User: My starting design is a 104-residue minibinder against the mitochondrial exonuclease MGME1 (UniProt Q9BQP7).

Binder: SPELAEELVQSIEWLAKEVEELLRMGDLWYAAWMARMAVDFAEDLGDPELVRLAAELIVLVARIAGRPELVEEAIRVFEELARRNPDPEIREIAEEAIRRLREL

Target: VPQNWFPIFNPERSDKPNASDPSVPLKIPLQRNVIPSVTRVLQQTMTKQQVFLLERWKQRMILELGEDGFKEYTSNVFLQGKRFHEALESILSPQETLKERDENLLKSGYIESVQHILKDVSGVRALESAVQHETLNYIGLLDCVAEYQGKLCVIDWKTSEKPKPFIQSTFDNPLQVVAYMGAMNHDTNYSFQVQCGLIVVAYKDGSPAHPHFMDAELCSQYWTKWLLRLEEYTEKKKNQ

The two are predicted to dock like this:
């Protein structure tokens, strides 16, 4: 149980975006500051078992590919992930232009993988948008806020390769989503709040992506775990 | 090495505890994800008893979830394991897991 509880939802904020808002999704720019990002907090508070599992995966990949092969593989995975997020932002933006749409960017297995999910996504409110929790002092960059099957969600897009689909993922994807959610719900740049989350795992070979919906109750349970990780991070920094 | 084997056992035990917590939270998909990771690491160790533990976790999650798509994915995991693994004891564990999953 965290020592300093803080609610994930803001009772003074509407669950519904203002009808008079512009139709263009919010894209709050990420500001440099000294407060930690969600991903840094999670990376700095991994258990030794999480670290061991990830290092074991790395060593297996190096054994199979060689060190140079592994570097090339990880660079390609990173590049493909960036291209995937760029493509999704372009697809979901209502005001995209021709110079923002690269035909090769849209021709990926990952984009094919999410097509059935995208049909259920509407009402996009934010894309690649910064969030800051000014009270708890952390920042993030959320991928998307939109309705999924009629529920307004913080949506996080993840890529996965089939030969070793589970080892590349972080163990903490749900914590990342709820951390963004809690920050957004208390960020003065936003006038509405979100109570649900969605993690979408897209596959390189174009296989149908898996949507993982998190309702408000589940998000609240993960929020408690996020607060513990943030508390652990803060304590580690006090001792430095 | 003995130190590597011990850390794998500890990590699989940690994954089992995470699966139990995720099931209590009602996050059935993430519970299935963690159980499948346990299979991967048990296979790395090549220890049939750890593979059996991971298989029990996957079957447990599939039963509690009651979701056909999770059952089908679990079957696929064990079909690949049975197809590629040279150890006949591990292949038998995978085949038994498939039989149990098909009865759900």
């Amino acid at each position: 149980v965290p020592q300093n509880w803080f609610p994930i939802f803001n009772p003074e904020r509407s669950d519904k975006p203002n009808a008079s808002d512009p139709s263009v999704p919010l894209k709050i720019p990420l500001q440099r500051n000294v407060i930690p990002s969600v991903t840094r907090v999670l990376q700095q508070t991994m258990t030794k078992q999480q670290v061991f599992l990830l290092e074991r995966w790395k060593q297996r990949m190096i054994l199979e590919l060689g060190e140079d092969g592994f570097k090339e593989y990880t660079s390609n995975v990173f590049l493909q992930g960036k291209r995937f997020h760029e493509a999704l932002e372009s697809i979901l933006s209502p005001q995209e232009t021709l110079k923002e749409r690269d035909e090769n960017l849209l021709k990926s297995g990952y984009i094919e993988s999410v097509q059935h999910i995208l049909k259920d996504v509407s009402g996009v409110r934010a894309l690649e948008s910064a969030v800051q929790h000014e009270t708890l002092n952390y920042i993030g960059l959320l991928d998307c806020v939109a309705e999924y099957q009629g529920k307004l969600c913080v949506i996080d897009w993840k890529t996965s390769e089939k030969p070793k689909p589970f080892i590349q993922s972080t163990f903490d994807n749900p914590l990342q989503v709820v951390a963004y959610m809690g920050a957004m719900n208390h960020d003065t740049n936003y006038s509405f709040q979100v109570q649900c989350g969605l993690i979408v795992v897209a596959y390189k070979d174009g296989s149908p992506a898996h949507p993982h919906f998190m309702d408000a109750e589940l998000c609240s349970q993960y929020w408690t775990k996020w607060l513990l990780r943030l508390e652990e991070y803060t304590e580690k920094k006090k001792n430095q | 090495s003995p130190e590597l084997a011990e850390e794998l056992v500890q990590s699989i035990e940690w994954l089992a505890k995470e699966v139990e917590e995720l099931l209590r939270m009602g996050d059935l998909w993430y519970a299935a994800w963690m159980a499948r990771m346990a299979v991967d690491f048990a296979e790395d160790l090549g220890d049939p008893e750890l593979v059996r533990l991971a298989a029990e976790l996957i079957v447990l999650v599939a039963r509690i979830a009651g979701r056909p798509e999770l059952v089908e994915e679990a079957i696929r995991v064990f079909e690949e394991l049975a197809r590629r693994n040279p150890d006949p004891e591990i292949r038998e564990i995978a085949e038994e897991a498939i039989r149990r999953l098909r009865e759900l």

How does it sit?

Reply: Its first two helices and the loop between them form the interface. Binder L8, S11, W14, L15 and F41 gather around target F52 and L53, while W14, M34 and M37 meet target F171. Binder M25 and D27 lie against target Y222, and D27, W29 and Y30 hydrogen-bond to target H212, H210 and N173, respectively. Binder E21 and D44 form salt bridges with target K225 and R60.

All structures and outcomes here are computed, so experiments might show something different.

User: Does L23A with L53R and L60R gain or lose affinity relative to the start?

Reply: It gains predicted affinity and becomes the parent sequence. None of these binder positions holds a target contact before or after, though binder S11 now reaches target Q49. The arginines may suit helix 3 better than leucines, but this design cannot separate the three changes.

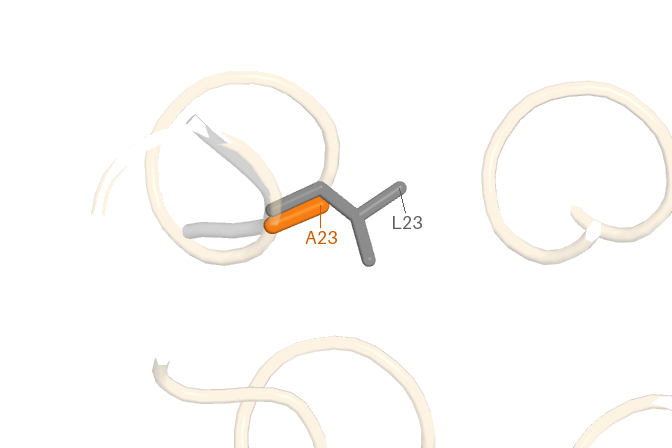
L23A, with the old side chain gray and the new one orange; target residues, otherwise blue, are too distant to appear. Dashes in these pictures mark polar contacts in a single prediction; some don't hold up in repeat predictions, and the text doesn't count them.

User: Evaluate S11Q against the parent sequence.

Reply: It probably underperforms, according to the prediction, and is dropped. In helix 1, binder S11 fits against target Q49, F52 and L53. Glutamine adds a hydrogen bond to the Q49 backbone but loses L53. Other contacts rearrange, with binder L15 also leaving target L53. The longer side chain may disturb a close fit that the new bond cannot make up for.

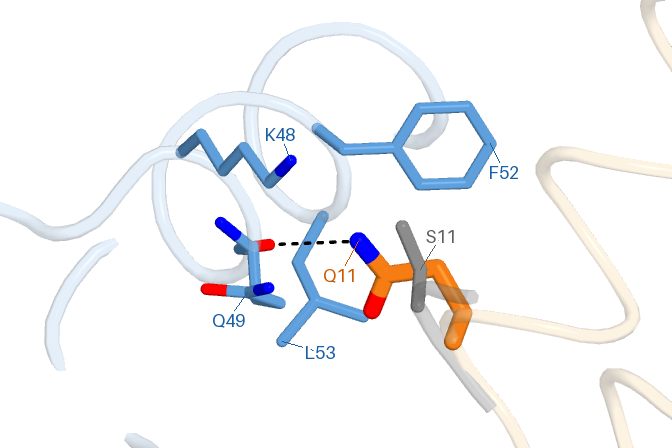
S11Q beside target K48, Q49, F52 and L53.

User: Claim: A23L makes a better binder than the parent sequence. Agree or disagree?

Reply: Agree, it is predicted to bind far better, and it is carried forward. Neither residue at this helix 1 position keeps contact with the target, although binder D40 gains a salt bridge to target R60. Leucine may support the binder's fold. Since this restores the original residue, the advantage over the start belongs to L53R and L60R as a pair.

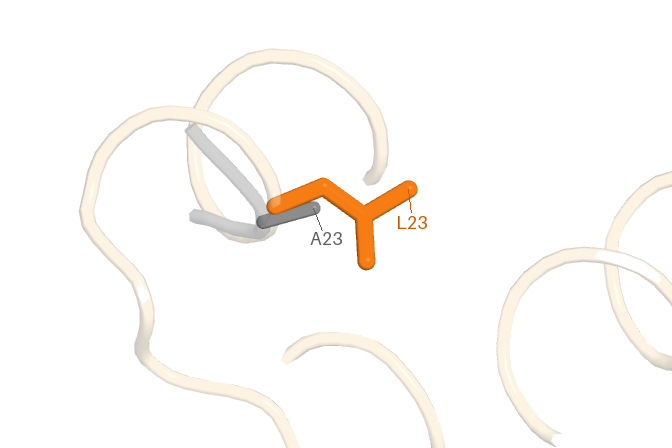
A23L, with no target residue near enough to draw.

User: Rate V51I with A54V as a modification.

Reply: Most likely neutral for predicted binding, so the parent sequence stays. Both helix 3 positions remain off the interface. Elsewhere, binder Y30 gains a hydrogen bond to the backbone of target F171 while binder W29 loses its bond to target H210, shifts that may offset each other.

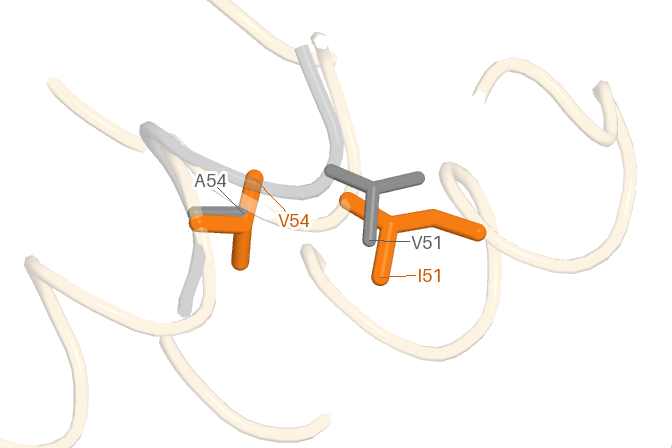
V51I and A54V, with no target residue in drawing range.

User: Is combining V19A, E20I and L23A favorable for binding?

Reply: No, it is predicted to be unfavorable and is not kept. These helix 1 residues have no lasting target contacts in either form, so contacts do not explain the loss. Removing L23 again is a plausible cause, but the other changes may contribute.

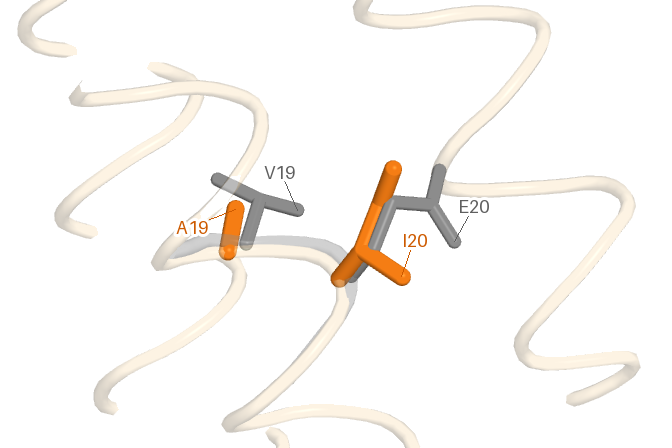
V19A and E20I, with no target residue close enough to show.

User: Does E56A with R60A gain or lose affinity?

Reply: It loses a great deal of predicted affinity and is discarded. Neither helix 3 position engages the target before or after, yet the binder sits differently. Glutamate and arginine four residues apart can stabilize a helix through a salt bridge, so removing both might alter the fold behind the interface.

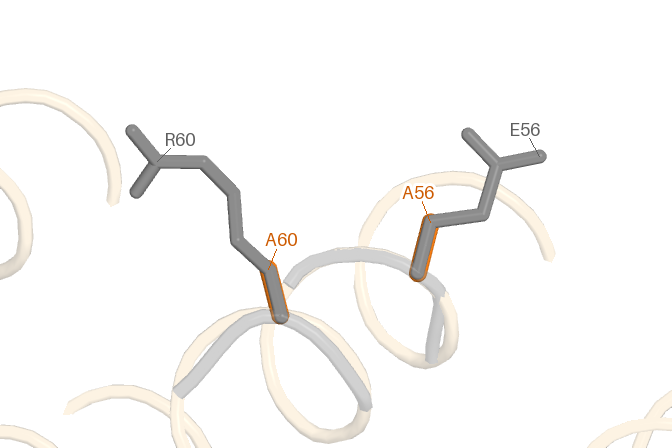
E56A and R60A, with the old binder overlaid on the new pose and no target residue near enough to draw.

User: How do A32I, R36L and V39A together compare with the parent sequence?

Reply: The design is expected to roughly match it, and the parent sequence stands. In helix 2, binder R36 only grazes target K164 and P165, and leucine gives that up. Positions 32 and 39 stay out of contact. Binder W33 now meets target K164, and binder F41 meets target R60, without evident benefit.

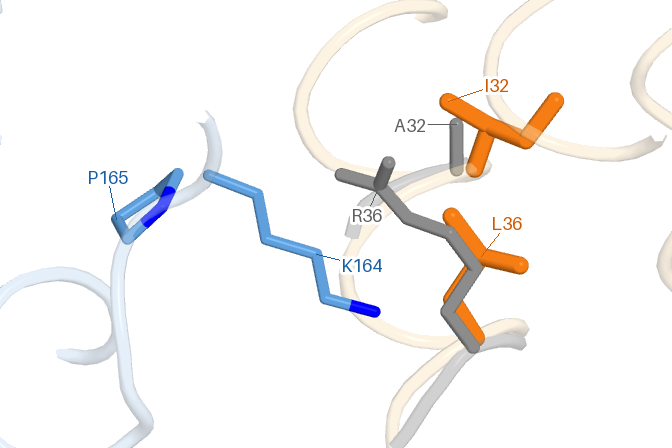
R36L and A32I, shown with target K164 and P165.

User: Claim: A32V with A74V binds better. Agree or disagree?

Reply: Disagree; its computed binding is worse, so it is set aside. Neither position, in helices 2 and 4, contacts the target in either form, but binder Y30 loses its hydrogen bond to target N173. The bulkier, branched valines may shift the helices enough to disturb it.

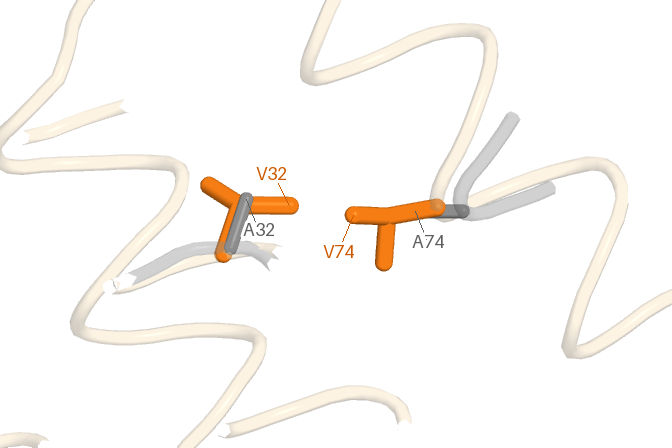
A32V and A74V, with the target too distant to draw.

User: How would you rate A16L with I58L?

Reply: Most likely beneficial, by the prediction, and this becomes the parent sequence. The positions lie in helices 1 and 3, off the interface, and the target contacts are unchanged. Leucine favors helices and may improve internal packing, though neither change can be credited alone.

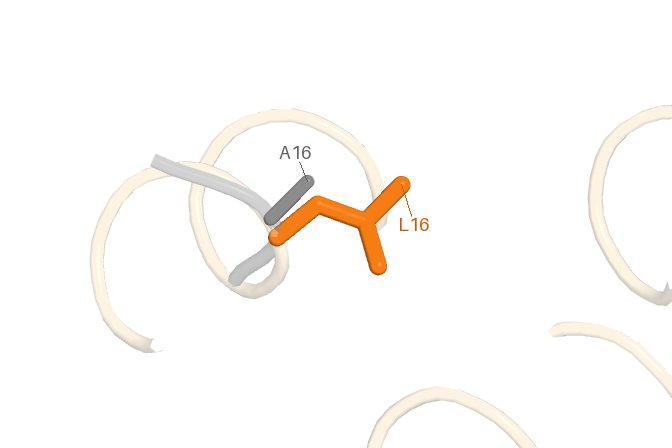
A16L, with no target residue close enough to appear.

User: Is W33H with M37Y favorable?

Reply: It is predicted to be neither favorable nor harmful, and is not adopted. In helix 2, binder W33 brushes target P165 and T170, and histidine brushes only T170. Binder M37 rests on target T170 and F171, whereas tyrosine leaves F171, reaches P165 and I167, and hydrogen-bonds to T170. Among other shifts, binder E7 gains a salt bridge to target K48, and binder M25 loses its backbone hydrogen bond to target Q221. The exchanges appear to balance.

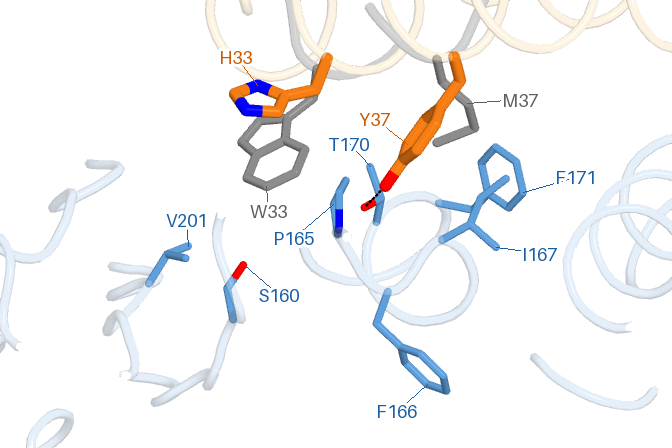
M37Y and W33H, with target residues including P165, I167, T170 and F171.

User: Does the design with L16A, V19A and L58I gain or lose affinity?

Reply: It loses modelled affinity, so the parent sequence is retained. None of these positions holds a target contact before or after. Undoing the helpful leucine pair could account for the loss, leaving the effect of V19A uncertain.

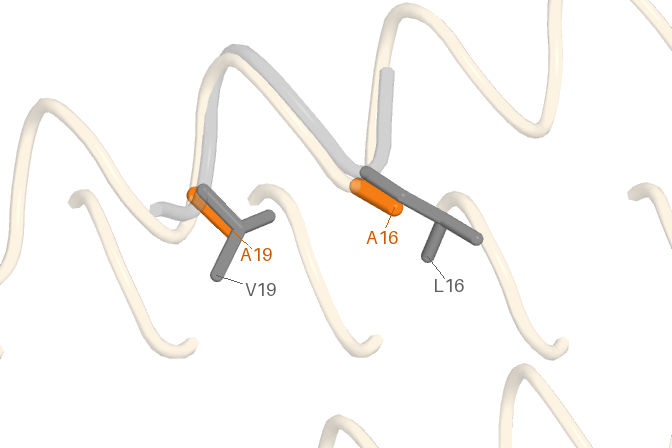
L16A and V19A, with no target residue within drawing distance.

User: Evaluate L8D against the parent sequence.

Reply: It is expected to underperform and is rejected. In helix 1, binder L8 lies against target F52. Aspartate still touches that ring and adds a salt bridge to target R56, while binder F41 loses its contact with R56. Placing a charge against an aromatic surface probably costs more than the salt bridge returns.

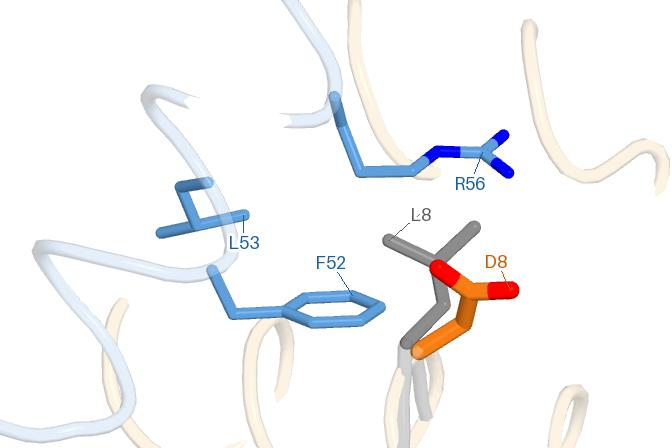
L8D beside target F52, L53 and R56.

User: Claim: L16A, E20I and L58I together improve binding. Agree or disagree?

Reply: Disagree; predicted binding is worse, and the changes are not kept. All three positions remain off the interface, although binder L15 gains contact with target F171. Losing the leucine pair is again a sufficient explanation, so E20I cannot be singled out.

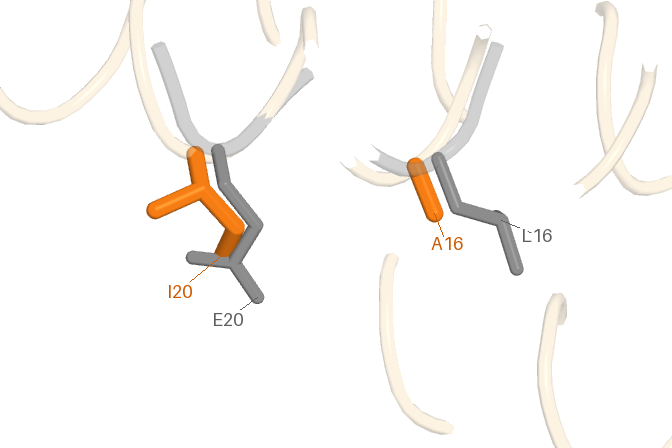
L16A and E20I, with no target residue near enough to show.

User: Rate the combination of L16A, R36I and L58I.

Reply: Most likely harmful to predicted binding, so the parent sequence holds. Neither the old nor the new residues contact the target consistently. Among the shifts elsewhere, binder Y30 loses its hydrogen bond to target N173, and binder R76 approaches the similarly charged target K162. These may add to the cost of removing the leucines.

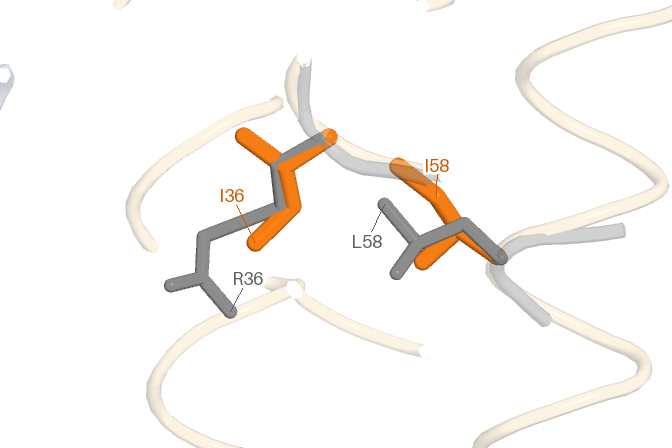
R36I and L58I, with the target beyond drawing range.

User: Which design is best overall?

Reply: The one carrying A16L, L53R, I58L and L60R. It is predicted to bind far better than the start, with a confidently modelled interface, although none of its changed residues holds a target contact.

Its sequence is: SPELAEELVQSIEWLLKEVEELLRMGDLWYAAWMARMAVDFAEDLGDPELVRRAAELLVRVARIAGRPELVEEAIRVFEELARRNPDPEIREIAEEAIRRLREL

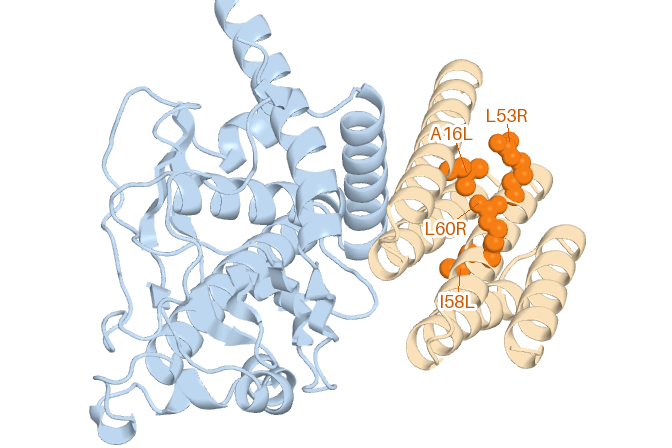
The whole final complex, with the target pale blue, the binder pale orange and side chains that differ from the start as orange spheres.

User: What does this target want from a binder?

Reply: The predictions favor hydrophobic cover for target F52 and L53, supplied by binder L8, W14, L15 and F41, with a small residue at 11. Binder W14, M34 and M37 cover target F171, while L22 and M25 lie on target Y222. Hydrogen bonds link binder D27 to target H212 and Y222, binder W29 to target H210, and binder Y30 to target T170 and N173. Acidic binder residues meet the target's positive charges, E21 pairing with K225, D40 with R60, and D44 with R56 and R60. Most of these positions are never varied, so their side chains may not be optimal.

Behind the interface, the predictions favor binder L23, the L16 and L58 pair, and the R53 and R60 pair, probably as support for the fold. They disfavor aspartate at 8, glutamine at 11, valines at both 32 and 74, and alanines at both 56 and 60. An added hydrogen bond or salt bridge does not by itself improve predicted binding.